An arginine on a strand sits at the centre of this problem. It is positively charged, flanked by another arginine and a phenylalanine, and both chains of an antibody Fv touch it. The target is a DUF1488 domain-containing protein from Alphaproteobacteria, and the sequence shown may be only one domain of it.

Target sequence: MIRFDYAAAAELFPSKSPYKSAQVSYRRFATAAEAVRYAIEDMPAPLLRGSLLEVDEQRFDGTQIRSLYDADAFPLVRAERT

Starting antibody, the first template: VH: EVQLVESGGGLIQPGGSLRLSCVVSGFTISDYPMSWIRQAPGKGLEWVSVIDKVGTTFYADSVKGRFTISRDSSQNTLYLQMNSLRAEDTAVYYCARMKGRFDAWGQGTLVTVSS VL: DIQMTQSPSPLSASVGDRVTITCQASQDISYFLNWYQQKPGKAPKLLIHDASKLQAGVPSRFSGSGSGTDFTFTISSLQPEDIATYYCQQSQIVPFTFGGGTKVEIK

Predicted complex (target, then binder):
């Protein structure tokens, strides 16, 4: 059983956009929590499907990224929803 | 053993086209971002292009619109299609594997653009 | 784009000297900085990744430190085989920019 380490360094590979103006670049984050929050709150929502998060050689797809963001263990403040 | 072997360099006139290849072994090409990095004679290293693990491509401003990076996973080969070549594109072109750093490089292939 | 400024360039030192090269990023790149060695006629070789982590097989006289915008590369005791040009490179975001290089020569 491998527990997710929100504090580990992470790489985010955003999905390819069909539109250049919506393309988001590969980026490294000092913590996986920051990468997860960025992917959900800052990255355009359509790109989440097909994106890849990599932490400690483990790969997480868009559905798993959403789950990590929604988890009770998520350690950062989330953007307020109305 | 990880190896990267570039080929396809040569002498070409301005405005011409050239396609570089990089055959890799010891790893599966689609498991890593792959880059082209160039070095003009007597100058420093310049990143040119990357294709990432999900197939998204990025380019330096100096080559955008003229160069196209691609890969063929069945042949474990990276490509750089270079169109509308200019004298300032003269350089040794390296193929490199990315793992948060460029941890494996080819020996380079020379592209010379002159009339 | 993140600009990387290296100094000094060039650098002349004697065998046995401690050599220090600095690299400054135009914005915060955390610790996502790599150091490469390039000998004449050869491809670059990765020495240090993520500011301070030594690649396997790289001699322990090579070290790196720093975070944010200011980074240092050190050769604790310069050897004749260390004649090369050294490059820093940020790996946080595209485009992956390199410093201008520091040519290290033996006087």
């Amino acid at each position: 059983m491998i527990r997710f380490d929100y504090a580990a360094a992470a790489e985010l590979f955003p999905s390819k956009s069909p539109y250049k103006s919506a393309q988001v670049s590969y980026r490294r984050f000092a913590t996986a929590a920051e990468a997860v929050r960025y992917a959900i709150e800052d990255m355009p929502a359509p790109l989440l499907r097909g994106s890849l998060l990599e932490v400690d050689e483990q790969r997480f797809d868009g559905t798993q990224i959403r789950s990590l963001y929604d988890a009770d263990a998520f350690p950062l403040v989330r953007a307020e929803r109305t | 053993e990880v190896q990267l072997v570039e080929s396809g360099g040569g002498l070409i006139q301005p405005g011409g086209s050239l396609r570089l290849s990089c055959v890799v072994s010891g790893f599966t090409i689609s498991d890593y971002p792959m880059s082209w990095i160039r070095q003009a004679p007597g100058k420093g290293l310049e990143w040119v292009s990357v294709i990432d693990k999900v197939g998204t491509t990025f380019y330096a401003d100096s080559v955008k619109g003229r160069f196209t990076i691609s890969r063929d996973s069945s042949q474990n080969t990276l490509y750089l299609q270079m169109n509308s070549l200019r004298a300032e594109d003269t350089a040794v072109y390296y193929c490199a594997r990315m793992k948060g750093r460029f941890d494996a490089w080819g020996q380079g292939t020379l592209v010379t653009v002159s009339s | 784009d993140i600009q990387m400024t290296q100094s000094p360039s060039p650098l002349s030192a004697s065998v046995g000297d401690r050599v220090t090269i600095t690299c400054q990023a135009s914005q915060d790149i955390s610790y996502f900085l790599n150091w490469y060695q390039q000998k004449p006629g050869k491809a670059p070789k990765l020495l240090i990744h993520d500011a301070s982590k030594l690649q396997a097989g790289v001699p322990s006289r090579f070290s790196g430190s720093g975070s944010g915008t200011d980074f240092t590369f050190t050769i604790s005791s310069l050897q004749p085989e260390d004649i090369a040009t050294y490059y820093c490179q940020q790996s946080q975001i595209v485009p992956f920019t390199f410093g201008g290089g520091t040519k290290v020569e033996i006087k």

Numbering runs sequentially along each chain. The arginine is target R28. In the starting model, VL D50 forms a salt bridge with it, VL S91 a hydrogen bond, and VL F32 covers it along with target F29. The backbones of VH G100 and VL Q92 also hydrogen-bond to it. A second patch centres on target F13, which VH P33, D52, K53 and V54 surround. Between the two, VL F96 and VH M98 lie against target Y26.

The structures and outcomes below are computed, not measured: they are probable, but no experiment has checked them. Each candidate alters the current template, which is replaced only when a candidate is predicted to improve on it.

## VH K53W with VL F32E

In the template, VH K53 lies along target F13 and L52 and forms a salt bridge with target E54, although target R59, of like charge, is close by. VL F32 covers target R28 and F29. What happens if K53 becomes tryptophan and F32 becomes glutamate?

The candidate is predicted to weaken binding by a large margin, so the template stands. The model finds no dependable placement for either new residue. K53W gives up the charge that pairs with E54, and F32E gives up an aromatic ring; either loss could matter, and this pair cannot separate them.

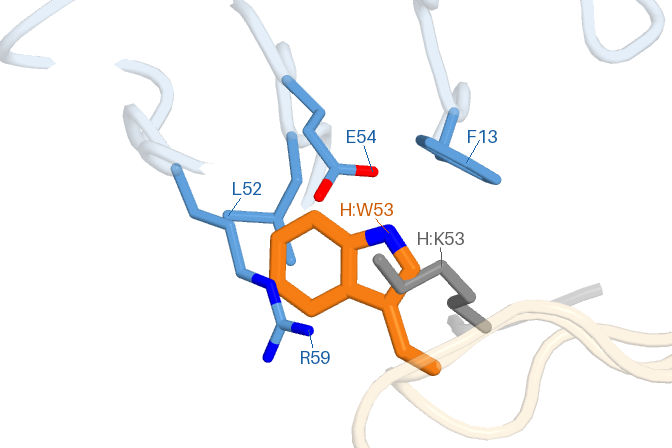
Close-up of VH K53W near target F13, L52, E54 and R59, with the old side chain gray, the new one orange and the target's residues blue. Only one of the repeated predictions is pictured each time, with dashes for its possible hydrogen bonds; the text goes by what most predictions agree on, which may be fewer bonds.

## VH G100R with VL S91D

VH G100 offers target R28 a backbone hydrogen bond, and VL S91 offers it another hydrogen bond. Suppose the glycine becomes arginine and the serine aspartate. Does the added charge pay?

Predicted binding stays about level, and the template is kept. The new VH R100 forms a salt bridge with target E11, while VL D91 forms one with target R28. Against that, R100 and its neighbour VH R101 now sit near R28 with the same charge, and VH T56 loses its contact with target K16. Gains and costs probably offset each other.

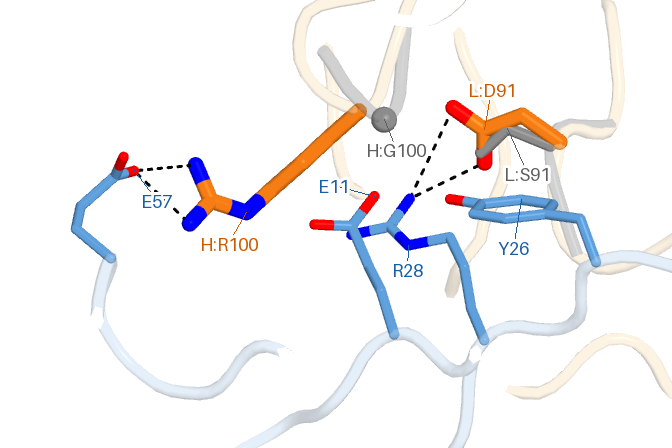
Close-up of VH G100R and VL S91D with target E11, Y26, R28 and E57.

## VL F32Q

Here VL F32 changes alone. The phenylalanine rests on target R28 and F29; glutamine is polar and has no ring. Can it fill the same place?

It is expected to be a far weaker binder, and the template remains. No reliable position emerges for Q32. A likely reason is that a polar side chain is a poor substitute for an aromatic one beside F29.

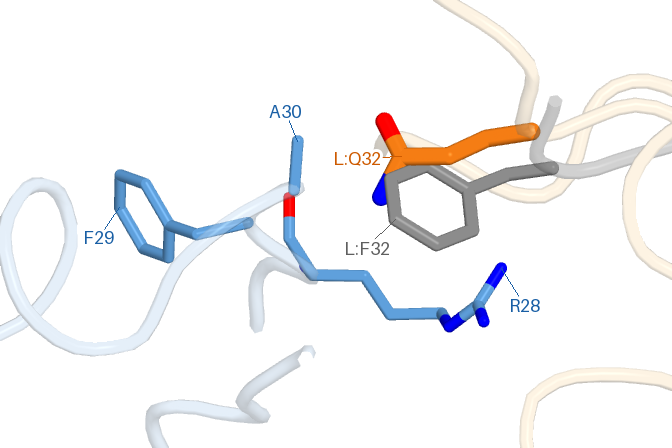
Close-up of VL F32Q with target R28, F29 and A30.

## VH V54I

VH V54 touches target F13. Isoleucine is also greasy, but one carbon larger. What does the extra bulk bring?

Almost no change in binding is predicted, and the template is not replaced. I54 keeps F13 and also reaches target L52, but VH T56 drops its contact with target K16. The small gain in hydrophobic contact may simply be balanced by that loss.

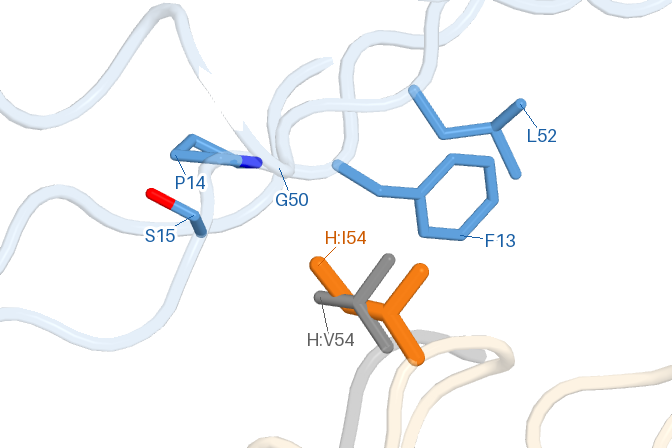
Close-up of VH V54I with target F13, P14, S15, G50 and L52.

## VL F32V

Glutamine at VL 32 was polar. Valine is hydrophobic, yet smaller than phenylalanine and without its ring. Is greasiness enough to cover target R28 and F29?

This candidate, too, is predicted to weaken binding greatly, so the template holds. V32 has no trustworthy pose. Hydrophobic character alone appears insufficient; the size or aromaticity of phenylalanine probably counts as well.

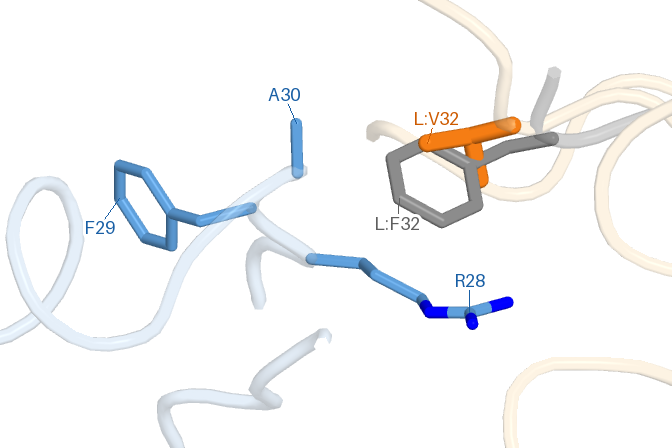
Close-up of VL F32V with target R28, F29 and A30.

## VL Y31N with VL F32W

Tryptophan keeps an aromatic system at VL 32 and enlarges it. In the same candidate VL Y31, which makes only slight contact with target A9 and A30, becomes asparagine. How does this pair compare with the original F32, resting on target R28 and F29?

The candidate is expected to be a weaker binder, though the drop is smaller than with glutamine or valine at position 32. The template is unchanged. W32 still lies on R28 but meets A9 in place of F29, and N31 has no lasting contact. The bulkier ring may fit this spot less well, though Y31N could share the blame.

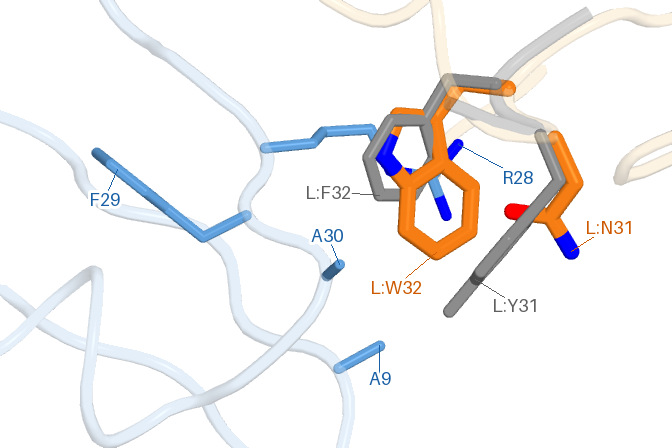
Close-up of VL Y31N and F32W with target A9, R28, F29 and A30.

## VL Q92M

VL Q92 meets target R28 through a hydrogen bond between the two backbones. If the side chain is swapped for methionine, what is lost?

Very little, by prediction: binding is about the same, and the template stays. M92 makes the same backbone bond, which fits a position where the side chain matters less than the main chain. Elsewhere, VH T56 loses its contact with target K16.

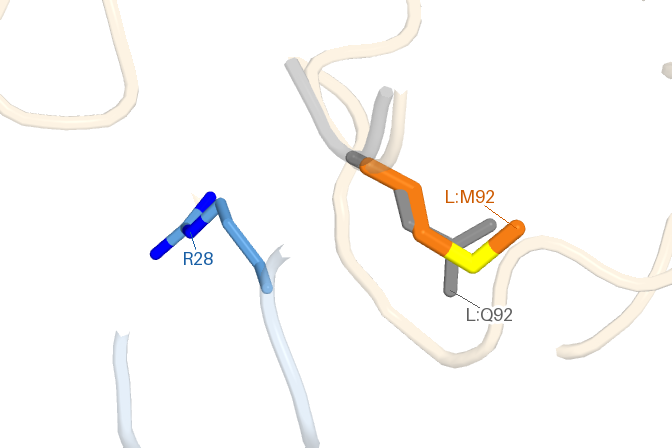
Close-up of VL Q92M with target R28.

## VL F32D

Target R28 is positive, so an acid at VL 32 might seem a natural partner. Aspartate replaces the phenylalanine that covers R28 and F29. Does the opposite charge make up for the ring?

The mutation is predicted to weaken binding severely, and the template is retained. The model cannot place D32 with confidence. Any attraction to R28 seems not to repay the loss of a large hydrophobic side chain.

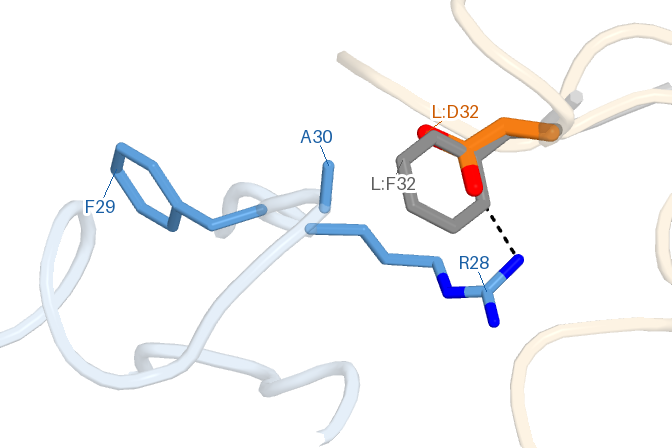
Close-up of VL F32D with target R28, F29 and A30.

## VH F58Y with VL V94I

VH F58 lies against target Q23 and S25, and VL V94 only grazes target Y26. Tyrosine adds a hydroxyl group to the first; isoleucine adds a carbon to the second. What do they do together?

The pair is predicted to strengthen binding, and it becomes the new template. The Y58 side chain hydrogen-bonds to the backbone of Y26 while still touching S25, and I94 now rests firmly on Y26. Near target R59, the VH D31 backbone gains a hydrogen bond and VH K53 a contact. Added polar and hydrophobic contact around Y26 is a plausible cause, but the two mutations cannot be credited separately.

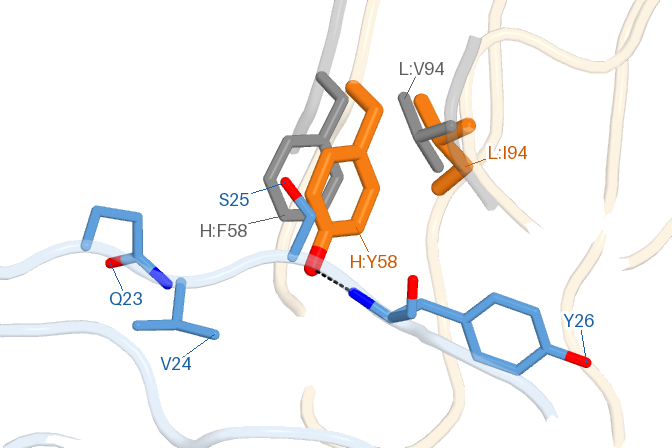
Close-up of VH F58Y and VL V94I with target Q23, V24, S25 and Y26.

## VL D50L with VL F96Y

From the new template, VL D50, the salt-bridge partner of target R28, becomes leucine. VL F96, which lies on target Y26, becomes tyrosine. Can the light chain absorb both?

Far weaker binding is predicted, and the template is kept. Neither L50 nor Y96 has a pose worth trusting. Leucine cannot pair with R28's charge, which probably hurts, but the share owed to F96Y is unknown.

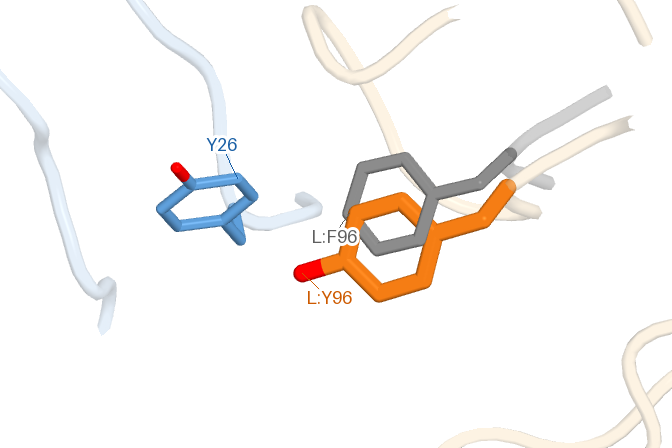
Close-up of VL F96Y with target Y26.

## VH Y58T with VL F32A

VH Y58 touches target S25 and hydrogen-bonds to the backbone of target Y26. VL F32 covers target R28, F29 and, in this template, A30. What if they shrink to threonine and alanine?

The candidate is expected to be a much weaker binder, so the template does not move. Both new residues lack a confident placement. Two large aromatic side chains are lost at once. The earlier single mutations at VL 32 suggest that F32A could account for much of the damage, but Y58T is not tested alone.

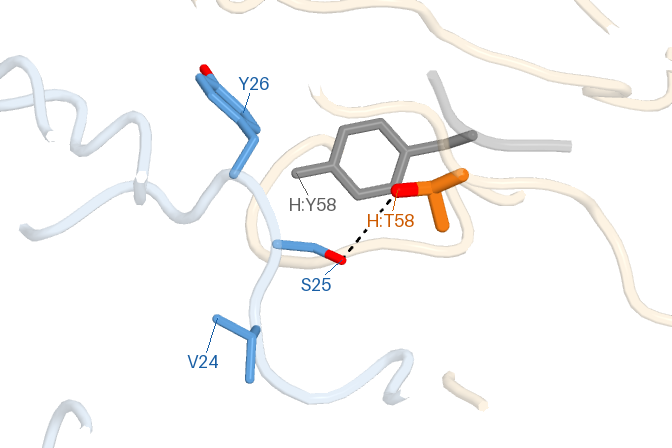
Close-up of VH Y58T with target V24, S25 and Y26.

## VH Y58S with VL F32G

The same two positions now go smaller still: VH Y58, with its contacts to target S25 and Y26, becomes serine, and VL F32, over target R28, F29 and A30, becomes glycine. Does the result differ?

Binding is again predicted to weaken by a large amount, and the template survives. Neither S58 nor G32 is placed reliably. Glycine has no side chain with which to cover R28 and F29, a probable factor, though the part played by Y58S stays open.

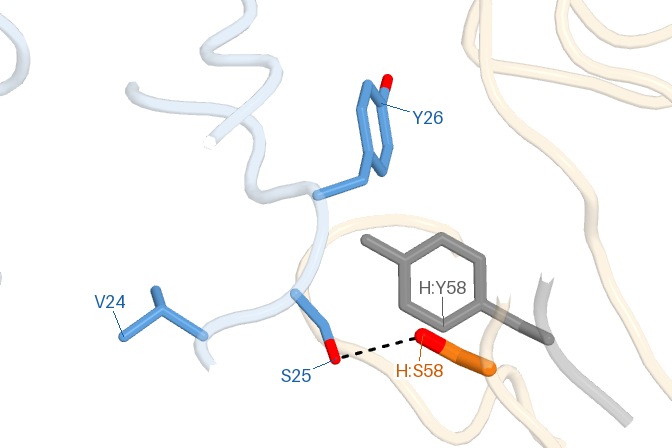
Close-up of VH Y58S with target V24, S25 and Y26.

## VH P33M

VH P33 is a compact residue against target F13. Methionine is longer, flexible and hydrophobic. What can it reach?

The mutation is predicted to strengthen binding, and M33 joins the template. It keeps F13 and adds target Y26. Other contacts disappear: those of VH D31's backbone and VH K53 with target R59, and that of VH M98 with Y26. Since P33M acts alone, the gain belongs to it, probably because a longer greasy side chain bridges two aromatic residues.

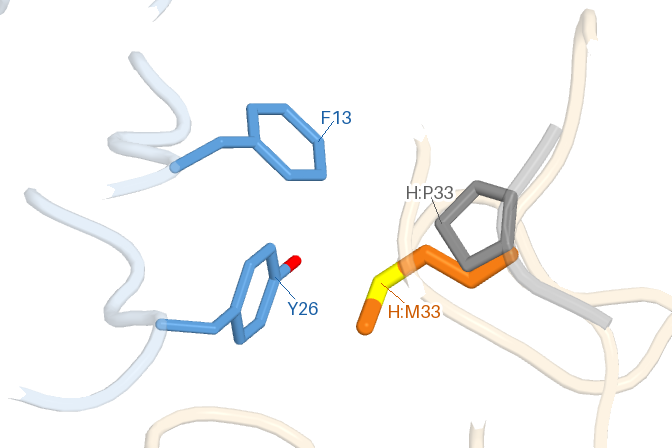
Close-up of VH P33M with target F13 and Y26.

## VH D52R

VH D52 also borders target F13. Arginine reverses its charge and is much larger. Can the F13 patch accommodate it?

It is expected to be a far weaker binder; the template remains. R52 still touches F13, but VH K53 and V54 no longer do, and VH M33 loses Y26. New backbone hydrogen bonds, from VH T57 to target K16 and from VL I94 to target S25, do not rescue the prediction. The large, charged side chain probably disturbs its neighbours' cover of F13.

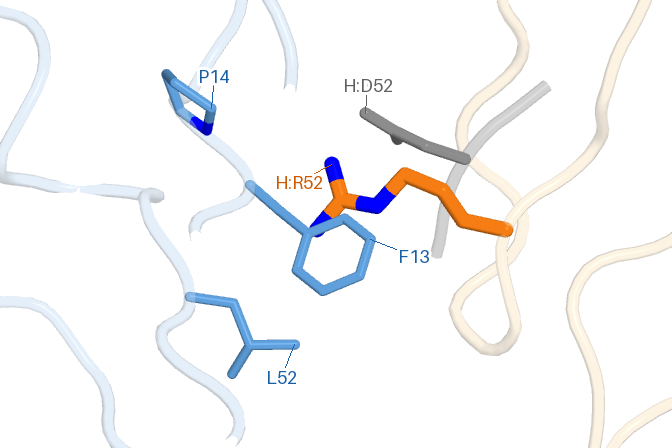
Close-up of VH D52R with target F13, P14 and L52.

## VH K99S

In the current template VH K99 forms a salt bridge with target E57. Serine is short and uncharged. How much is that bridge worth?

Predicted binding hardly shifts, and the template is left as it is. S99 has no steady contact with the target, while VH Y58 now also lies against target Y26. That added contact may compensate, or the salt bridge may contribute little.

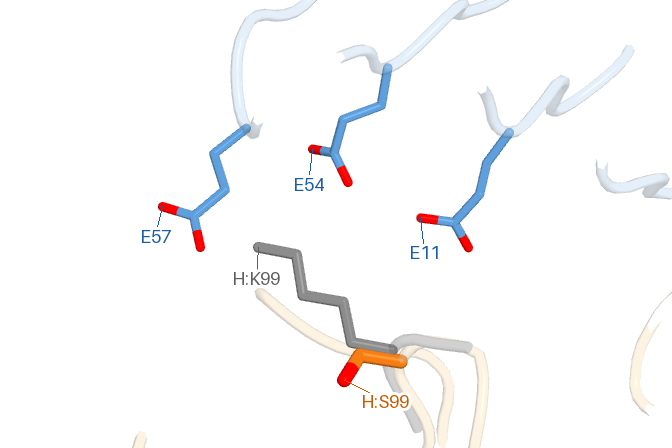
Close-up of VH K99S with target E11, E54 and E57.

## VH D31S

VH D31 began with a salt bridge to target R59, but in the present template it makes only marginal contact there. What follows from replacing it with serine?

The candidate is predicted to bind about as well as the template, which is retained. S31 makes no lasting contact. With so little interaction left to lose, a neutral result is unsurprising.

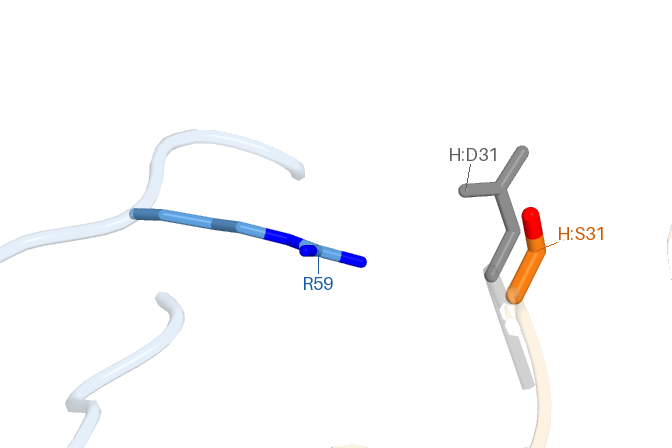
Close-up of VH D31S with target R59.

## VH G100P with VL F96Y

VH G100 holds target R28 by a backbone hydrogen bond, and VL F96 lies on target Y26. Proline, with its rigid ring, replaces the first and tyrosine the second. Do the contacts survive?

Binding is predicted to weaken greatly, and the template stands. P100 touches target E11 and R28 but no longer makes the backbone bond; Y96 still rests on Y26. These contacts do not explain so large a drop, and the two mutations are not separated.

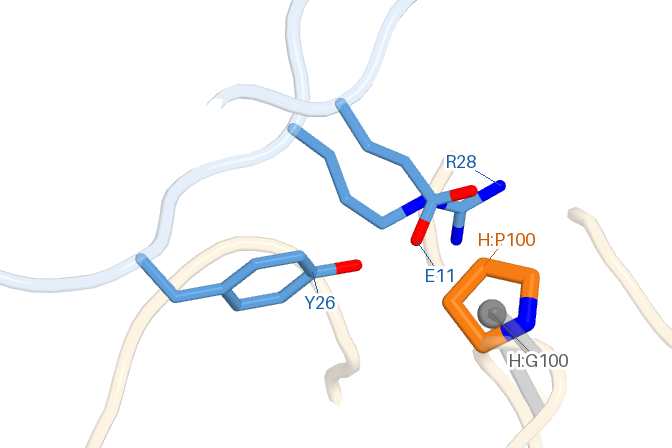
Close-up of VH G100P with target E11, Y26 and R28.

## What this target wants from a binder

The best design is therefore the template carrying VH P33M, VH F58Y and VL V94I, predicted to bind far better than the starting antibody.

Final antibody: VH: EVQLVESGGGLIQPGGSLRLSCVVSGFTISDYMMSWIRQAPGKGLEWVSVIDKVGTTYYADSVKGRFTISRDSSQNTLYLQMNSLRAEDTAVYYCARMKGRFDAWGQGTLVTVSS VL: DIQMTQSPSPLSASVGDRVTITCQASQDISYFLNWYQQKPGKAPKLLIHDASKLQAGVPSRFSGSGSGTDFTFTISSLQPEDIATYYCQQSQIIPFTFGGGTKVEIK

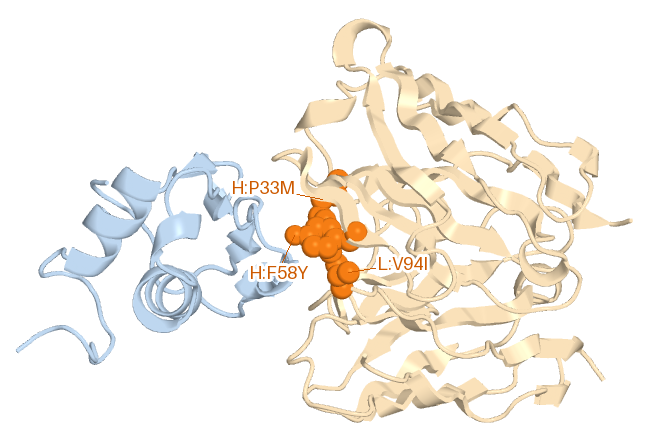
The whole final complex, with the target pale blue, the binder pale orange and the side chains that differ from the start shown as orange spheres.

The predictions speak most clearly about VL 32. They favor phenylalanine over target R28 and F29: glutamine, valine and aspartate each fail badly alone. Glutamate, alanine and glycine fail in company, and tryptophan, also paired, does less harm. Polar, acidic or small residues are best avoided here.

Around target F13 and Y26, the predictions favor a long hydrophobic side chain at VH 33, where methionine helps by itself. Tyrosine at VH 58 and isoleucine at VL 94 are favored as a pair. At VH 52, arginine is to be avoided; the smaller, acidic aspartate leaves room for its neighbours.

Keeping an acid at VL 50, opposite R28, and phenylalanine at VL 96 is the cautious choice, since their replacements did badly only in combinations. The same doubt covers lysine at VH 53, beside target E54, and proline at VH 100.

Other positions look forgiving. VH 54 accepts valine or isoleucine, VL 92 works through its backbone, and serine is tolerated at VH 31 and VH 99. Arginine at VH 100 with aspartate at VL 91 is also predicted to be neutral. A visible salt bridge, then, is no guarantee of a large contribution: what the predictions favor above all is well-fitted aromatic and hydrophobic cover, with opposite charge placed where R28 can use it.